# Designing a minibinder against glutathione peroxidase

The target is glutathione peroxidase from Gammaproteobacteria.

Target sequence: MRSFLPEVTALLFSSSLLAGECSTVLDYDLRLLAGESELNLCEAYPDKVLLVVNTASKCAFTGQYEGLEALYDEYRERGLVVLGFPSNDFGAQEPGSEQEIQNFCRSTYSVGFPMFAKTSVRGETAAPFWKNLATVSGTVPKWNFHKYLIDRNGDFVAEFSSLTQPQSVRLREQIEALLQD

Starting binder: RKKLDKEEKEVVKKFIKKVKEILKNGEELSEPDKENLLYLHDEGYIDFEKYKGEDFDEELKNF

Folding the sequences together gives this model.
């Protein structure tokens, strides 16, 4: 007679898989440049330091693409991602199609960091992601190559004007500090 | 507006040097360079009055 196995068990610990709630800064579905793929920034870049940059191909500062790629290459293994957002909002300096923009970034500057759909970054027509960044930072982009820095928790930390080059000491020290948290 | 740090001032100085060389060579500023000059002035990083009487004074008047 066998009557001695109470199988009690399911020790499924619900993982509270919410390894941090999605920040309101990053909870946006955004389309990648020159394609149909979309991603949510929280889902795509968990626990990353993000440098968010509005860009243009025909600006006096367009050479900053080289320094942005170098910054991404240097810090990507430690958790930095550079996010590029082409915009025609300043001086009409991004007039081309998304395919033309992608070809320019790849052929001229070998950009390897993620680039997003061409968008508006200021005023009433600004994309919701950019409107919210301006609200939480208190600063609207004033020109091409404005930069927002977002920590691993998805919180806005700092902004940098178009005059702050990617190789600047002030920007790199902030990135280093955020990567050590 | 916001005070420029040393590195940012050097960026402005290099751009102004570029503009002066273009005009000294008898060339016109490109549209991106004109727009960048206006941006720098509008943000208070340069003062067009400071450059009156220089090679690009006439170019400044047309902005």
């Amino acid at each position: 007679m066998r009557s001695f196995l109470p199988e009690v068990t399911a020790l499924l610990f619900s993982s509270s898989l919410l390894a941090g709630e999605c920040s309101t800064v990053l909870d946006y579905d955004l389309r990648l440049l020159a394609g149909e793929s979309e991603l949510n920034l929280c889902e795509a870049y968990p626990d990353k330091v993000l440098l968010v940059v509005n860009t243009a191909s025909k600006c006096a500062f367009t050479g900053q693409y080289e320094g942005l790629e170098a910054l991404y290459d240097e810090y990507r293994e430690r958790g930095l991602v550079v996010l590029g957002f082409p915009s025609n909002d300043f001086g009409a300096q991004e007039p081309g199609s998304e395919q033309e923009i992608q070809n320019f970034c790849r052929s001229t500057y070998s950009v390897g960091f993620p680039m997003f759909a061409k968008t508006s970054v200021r005023g009433e027509t600004a994309a919701p992601f950019w409107k919210n960044l301006a609200t939480v930072s208190g600063t609207v982009p004033k020109w091409n190559f404005h930069k927002y820095l977002i920590d691993r928790n998805g919180d806005f930390v700092a902004e940098f004007s178009s005059l702050t080059q990617p190789q600047s000491v002030r920007l790199r020290e902030q990135i280093e500090a955020l990567l050590q948290d | 507006r916001k005070k420029l740090d040393k590195e940012e001032k050097e960026v402005v100085k290099k751009f102004i040097k570029k503009v002066k060389e273009i005009l000294k060579n008898g060339e016109e500023l490109s549209e991106p360079d004109k727009e960048n000059l206006l941006y720098l002035h509008d943000e208070g990083y340069i003062d067009f009055e400071k450059y009156k009487g220089e090679d690009f004074d006439e170019e400044l008047k047309n902005f």

All structures and binding outcomes here are computed predictions, not measurements.

## Step 1

Q: Binder Glu35 rests against target Gly91 and Trp143, while binder Lys17 has no lasting contact. Do Lys17→Arg and Glu35→Leu hurt binding?

A: No, they help predicted binding, and this design becomes the reference for further mutations. Leu35 keeps both contacts and adds target Gln93; Arg17 stays unengaged. Leucine plausibly suits the tryptophan ring better than a charged carboxylate does, though neither mutation is tested alone.

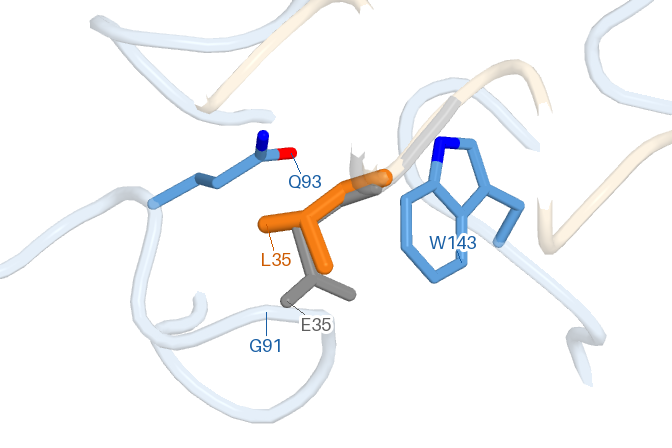
Glu35→Leu, with the old side chain gray, the new one orange, and target Gly91, Gln93 and Trp143 blue. Here and below, any dashes link polar atoms that lie close in one sampled model; the text counts only contacts that most of the models share.

## Step 2

Q: Binder Lys2 lies near like-charged target Arg170, Leu35 touches target Gly91, Gln93 and Trp143, and Tyr39 meets target Phe61, Lys142, Trp143 and Ser162. Give a verdict on Lys2→Tyr, Leu35→Tyr and Tyr39→Phe: tighter, looser or the same?

A: Much looser, as modelled. Tyr2 meets target Glu159 and Ser161, Tyr35 loses target Gln93, and Phe39 keeps all four partners. Extra bulk at 35 or the missing hydroxyl at 39 may be responsible.

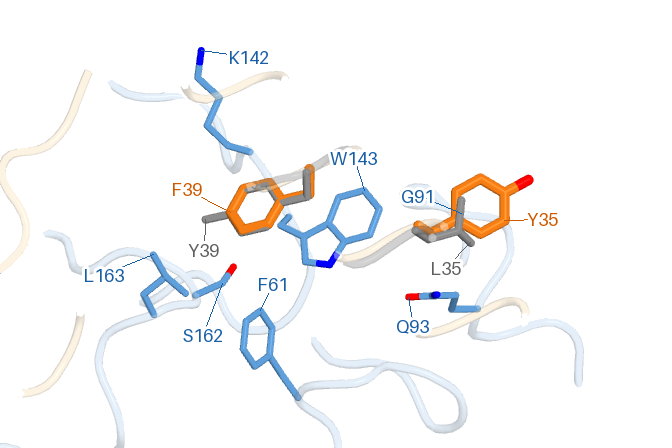
Tyr39→Phe and Leu35→Tyr beside target Phe61, Gln93 and Trp143.

## Step 3

Q: Can I order Arg17→Lys, Leu35→Asn and Asp42→Asn without worrying about losing binding? Only Leu35 touches the target, at Gly91, Gln93 and Trp143.

A: No, predicted binding drops. Asn35 retains only target Trp143, and the other two remain unengaged. A shorter, polar side chain probably covers this patch less well.

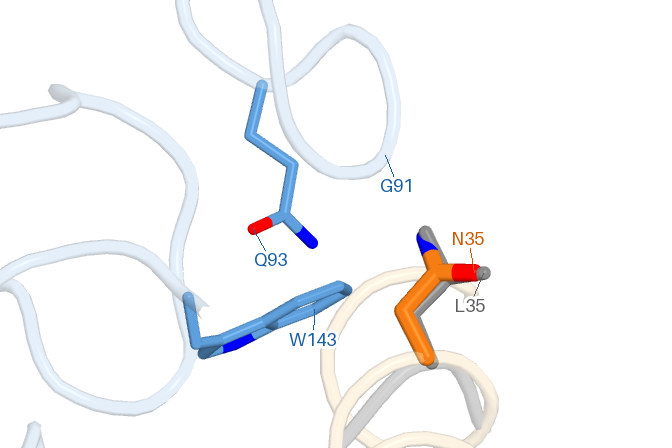
Leu35→Asn beside target Gly91, Gln93 and Trp143.

## Step 4

Q: Binder Leu35 covers the target's Trp143 patch, and Asn36 touches target Ala60 and Phe61. Do Leu35→Ala and Asn36→Arg hurt binding?

A: Yes, predicted binding suffers badly. No reliable bound structure emerges, so the new contacts are unknown. Alanine may leave a gap, while arginine may crowd a nonpolar surface.

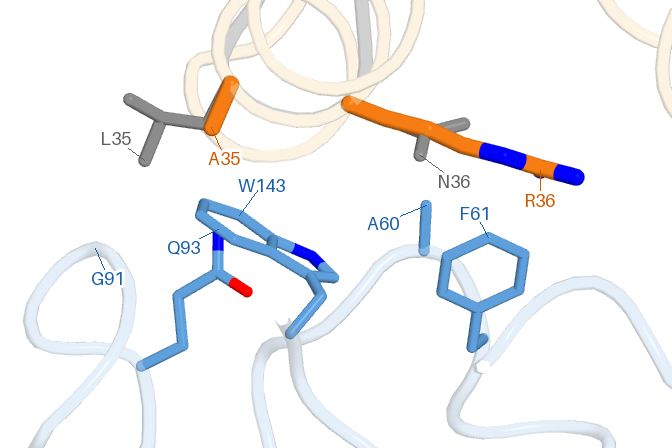
Asn36→Arg and Leu35→Ala near target Ala60, Phe61 and Trp143.

## Step 5

Q: On the binder's second helix, Pro32 touches target Lys58 and Cys59, and Glu43 touches target Lys142. Is binding tighter, looser or the same with Pro32→Val and Glu43→Gly?

A: Looser, by prediction. Val32 sits against target Cys59 and Ala60, while Gly43 has no partner. Removing an acidic side chain beside lysine may be costly, and glycine may also destabilize the helix.

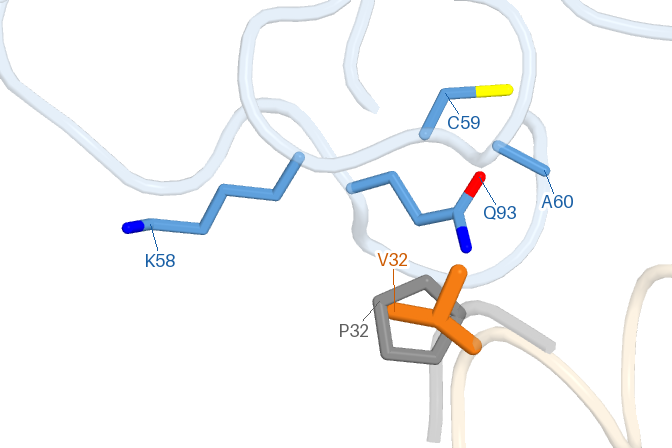
Pro32→Val beside target Lys58, Cys59 and Ala60.

## Step 6

Q: Binder Leu4, in a loop, leans on target Leu163, and Tyr39 spans target Phe61, Lys142, Trp143 and Ser162. Can I order Leu4→Met with Tyr39→Ile and keep binding?

A: No, binding is expected to fall sharply. The binder cannot be placed with confidence. Short, branched isoleucine probably lacks tyrosine's reach, though Met4 may contribute.

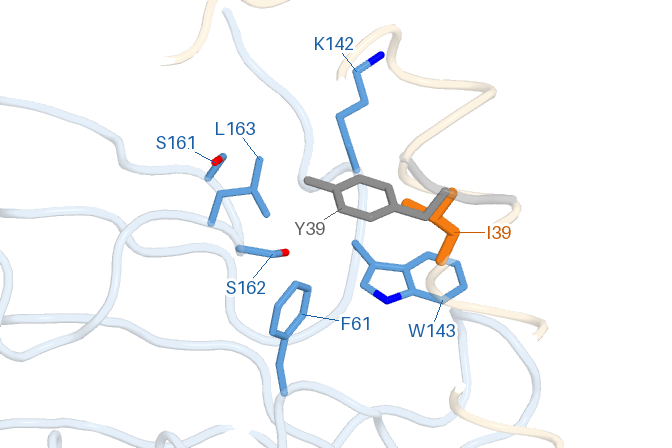
Tyr39→Ile, overlaid on the reference pose, near target Phe61, Lys142 and Trp143.

## Step 7

Q: Binder Val11 touches target Gln165, Val12 touches target Leu163, and Tyr39 fills the site beside target Trp143. Do Val11→Ile, Val12→Arg and Tyr39→Lys hurt binding?

A: Yes, the predicted loss is large, with no dependable complex. Two positive charges replace packing residues, which may suit neither the target's nonpolar Leu163 nor its positive Lys142.

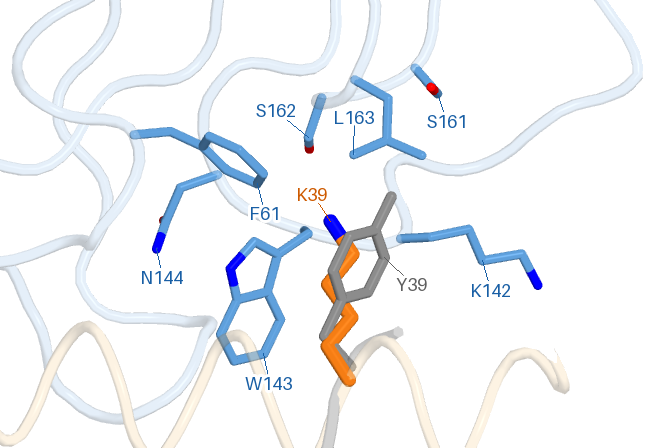
Tyr39→Lys, overlaid on the reference pose, near target Lys142, Trp143 and Leu163.

## Step 8

Q: Binder Pro32 meets target Lys58 and Cys59, Leu35 the target's Trp143 patch, and Asn36 target Ala60 and Phe61. What is the verdict on Pro32→Glu, Leu35→Glu and Asn36→Met?

A: Much looser in the prediction. Glu32 keeps only target Lys58, and Glu35 only target Trp143. Met36 adds target Trp143 and binder Val11 gains target Phe61, but binder Tyr39 loses target Phe61 and Ser162. Methionine may displace the tyrosine, compounding the loss of leucine.

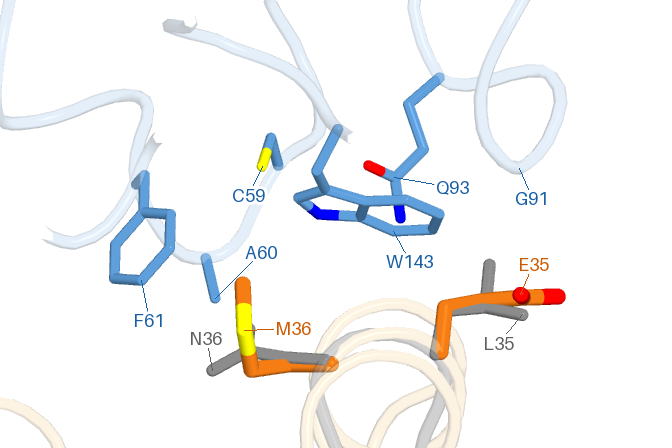
Asn36→Met and Leu35→Glu near target Ala60, Phe61 and Trp143.

## Step 9

Q: Can I order Phe15→Ile, Asn36→Ala and Tyr51→Val without losing binding? Only Asn36 steadily touches the target, at Ala60 and Phe61.

A: Yes, predicted binding improves, and all three enter the reference. Ile15 reaches target Phe61, Ala36 just grazes target Ala60, and Val51 makes no contact. Binder Tyr39 gains target Leu163. A smaller residue at 36 may let both helices settle against nonpolar surface, but no mutation can claim sole credit.

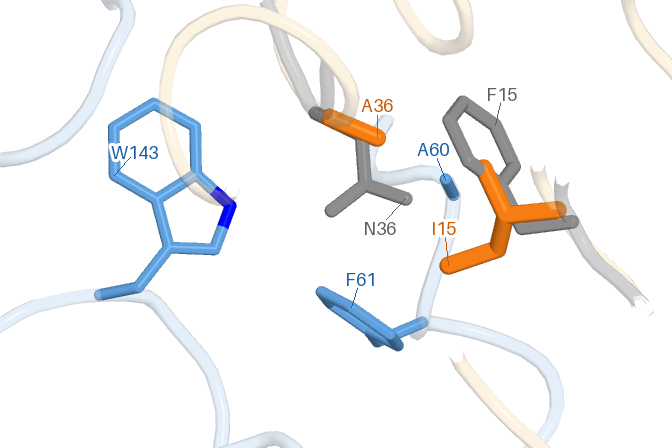
Asn36→Ala and Phe15→Ile near target Ala60, Phe61 and Trp143.

## Step 10

Q: Binder Pro32 now brushes target Lys58, Cys59, Ala60 and Gln93, while Tyr39 contacts target Phe61, Lys142, Trp143, Ser162 and Leu163. Do Pro32→His and Tyr39→Met hurt binding?

A: Yes, modelled binding is far weaker. His32 rests on target Lys58 and hydrogen-bonds to its backbone, but Met39 holds only target Phe61 and Trp143. A flexible chain seems a poor substitute for the broad ring.

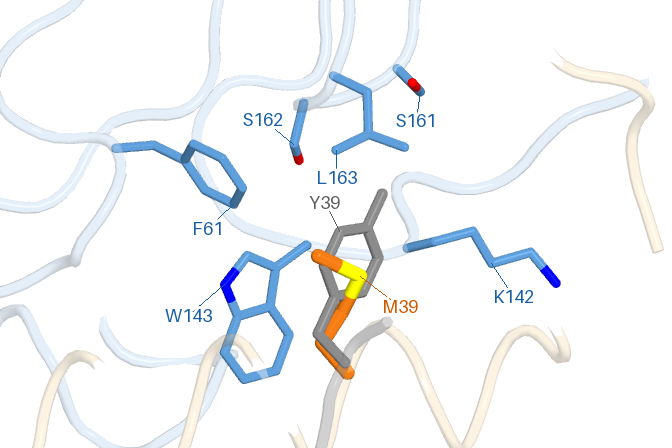
Tyr39→Met beside target Phe61, Lys142 and Trp143.

## Step 11

Q: Binder Val11 touches target Gln165, while Ile15 and Tyr39 share target Phe61. Give a verdict on Val11→His, Ile15→Phe and Tyr39→Ile: tighter, looser or the same?

A: Far looser, as computed, with no trustworthy placement. Ile39 recurs from step 6, suggesting that the lost ring matters, although larger residues on the first helix could also interfere.

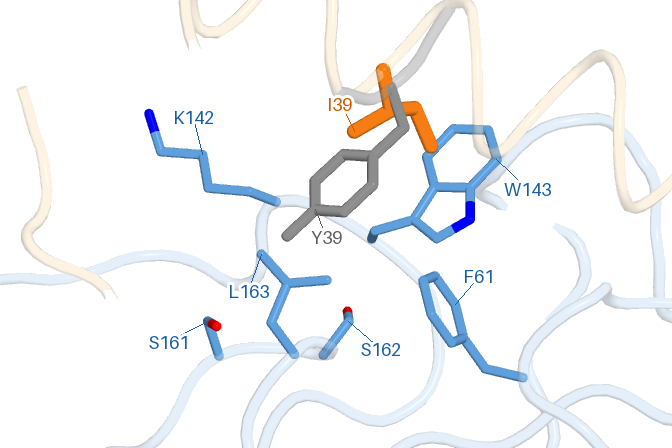
Tyr39→Ile, overlaid on the reference pose, near target Phe61, Trp143 and Leu163.

## Step 12

Q: Binder Pro32 skims the target's Cys59 loop, and Tyr39 has five partners, including target Trp143. Can I safely order Pro32→Gln with Tyr39→Leu?

A: No, predicted binding drops steeply, and the bound arrangement is uncertain. Hydrophobicity alone appears insufficient at 39, though Gln32 may share the blame.

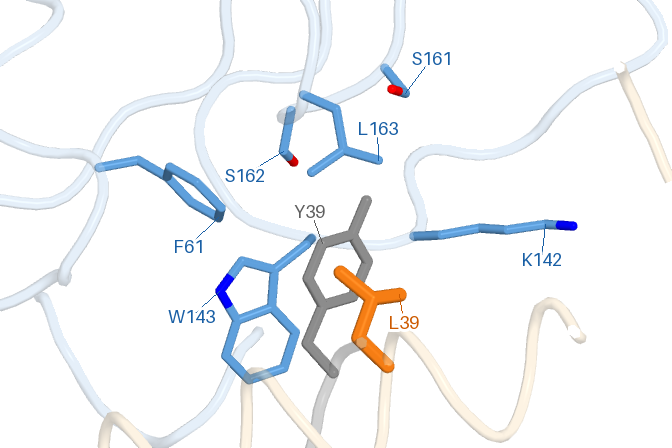
Tyr39→Leu beside target Phe61, Trp143 and Leu163.

## Step 13

Q: Binder Glu8 touches target Leu163, hydrogen-bonds to target Thr164 and forms a salt bridge with target Arg170. Binder Ala36 grazes target Ala60, and Glu43 meets target Lys142. Do Glu8→Pro, Ala36→Leu and Glu43→Asp hurt binding?

A: Yes, severely in the prediction, which yields no convincing complex. Proline cannot make glutamate's polar bonds and may distort the first helix. Leucine may crowd position 36, and aspartate has less reach.

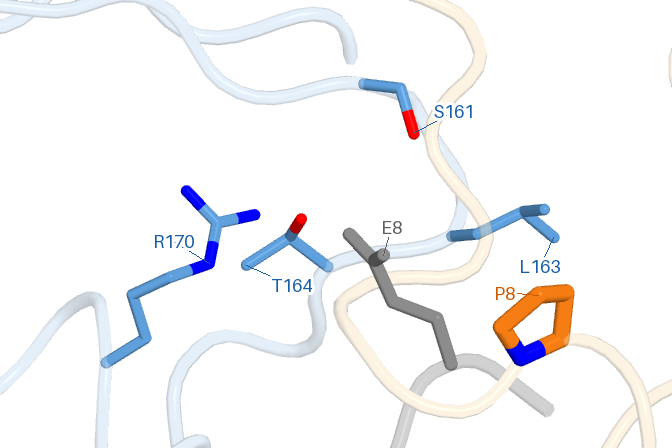
Glu8→Pro, overlaid on the reference pose, near target Leu163, Thr164 and Arg170.

## Step 14

Q: Binder Glu7 touches target Ser168 and Val169, hydrogen-bonding to the latter's backbone. Binder Arg1 is unengaged, and Glu43 meets target Lys142. Is binding tighter, looser or the same with Arg1→Glu, Glu7→Arg and Glu43→Trp?

A: Much looser, by prediction, with no reliable contacts to inspect. Arg7 probably forfeits the backbone bond, and Trp43 removes a negative charge beside the target's lysine.

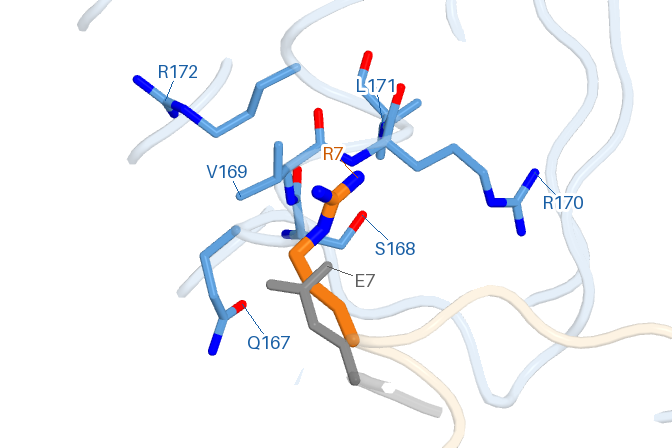
Glu7→Arg, overlaid on the reference pose, near target Ser168, Val169 and Arg170.

## Step 15

Q: Binder Asp5 pairs with target Arg170, Leu35 covers the target's Trp143 patch, and Tyr45 touches target Leu163. Can I order Asp5→Ser, Leu35→Glu and Tyr45→Phe without worry?

A: No, expected binding falls heavily, and the binder finds no clear placement. Giving up a salt bridge while returning charge to position 35 is a plausible cause.

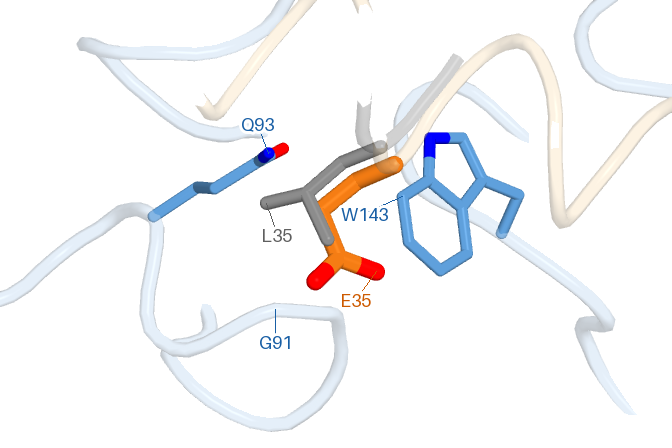
Leu35→Glu beside target Gly91, Gln93 and Trp143.

## Step 16

Q: Binder Lys52, on the third helix, and Glu54, in a loop, have no lasting target contacts. Do Lys52→Met and Glu54→Gly hurt binding?

A: No, they help predicted binding, and both join the reference. Neither new residue engages the target, so contacts do not explain the gain.

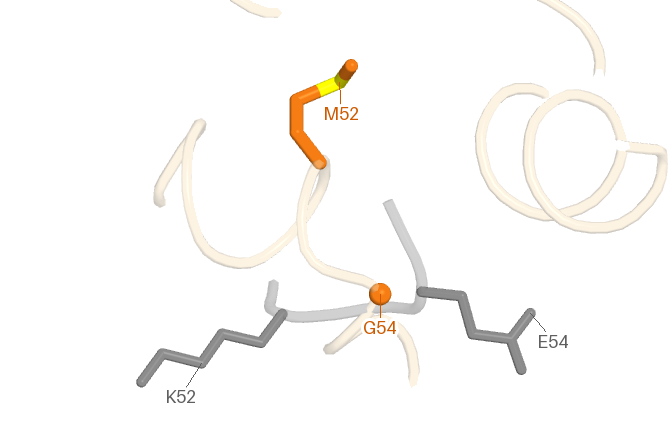
Lys52→Met and Glu54→Gly, with the old binder overlaid on the new pose and no target residue near enough to draw.

## Step 17

Q: Binder Pro32 now rests on target Ala60, while loop residue Glu28 is unengaged. What is the verdict on Glu28→Lys and Pro32→Glu?

A: About the same, as modelled, so the reference stands. Glu32 touches target Lys58, Cys59 and Ala60, and Lys28 has no partner. This tolerance hints that step 8's loss comes mainly from its other mutations.

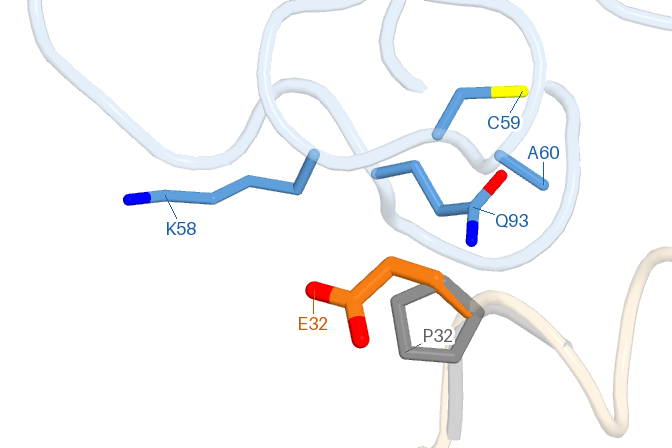
Pro32→Glu beside target Lys58, Cys59 and Ala60.

## What this target wants

The best design comes from step 16 and is predicted to bind far better than the start. It carries Phe15→Ile, Lys17→Arg, Glu35→Leu, Asn36→Ala, Tyr51→Val, Lys52→Met and Glu54→Gly.

Final binder: RKKLDKEEKEVVKKIIRKVKEILKNGEELSEPDKLALLYLHDEGYIDFEKVMGGDFDEELKNF

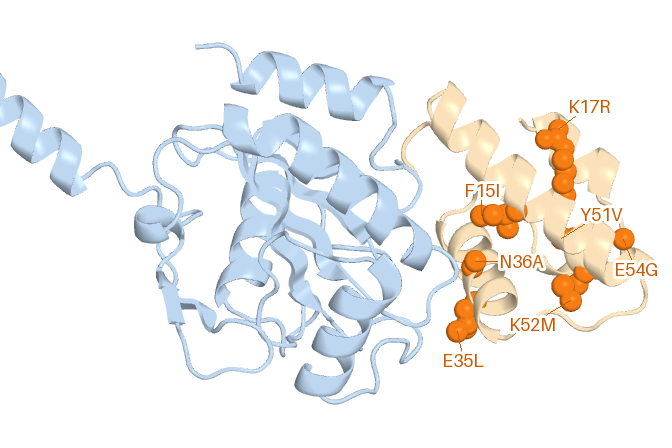
The final complex, with the target pale blue, the binder pale orange and mutated side chains as orange spheres.

The predictions favor a nonpolar center: binder Tyr39 spanning target Phe61, Lys142, Trp143, Ser162 and Leu163, leucine at 35 against target Gln93 and Trp143, isoleucine at 15 against target Phe61, and a small residue at 36. Binder Leu4, Val12, Leu40 and Tyr45 surround target Leu163.

Around this center, the favored design keeps complementary polar groups: binder Asp5 and Glu8 with target Arg170, Lys2 with target Glu159, Glu43 beside target Lys142, and Glu7 on the target's Val169 backbone.

The predictions argue against replacing Tyr39, putting polar, tiny or aromatic residues at 35, enlarging 36, or disturbing those acidic contacts. Because every step combines mutations, each of these preferences remains an inference.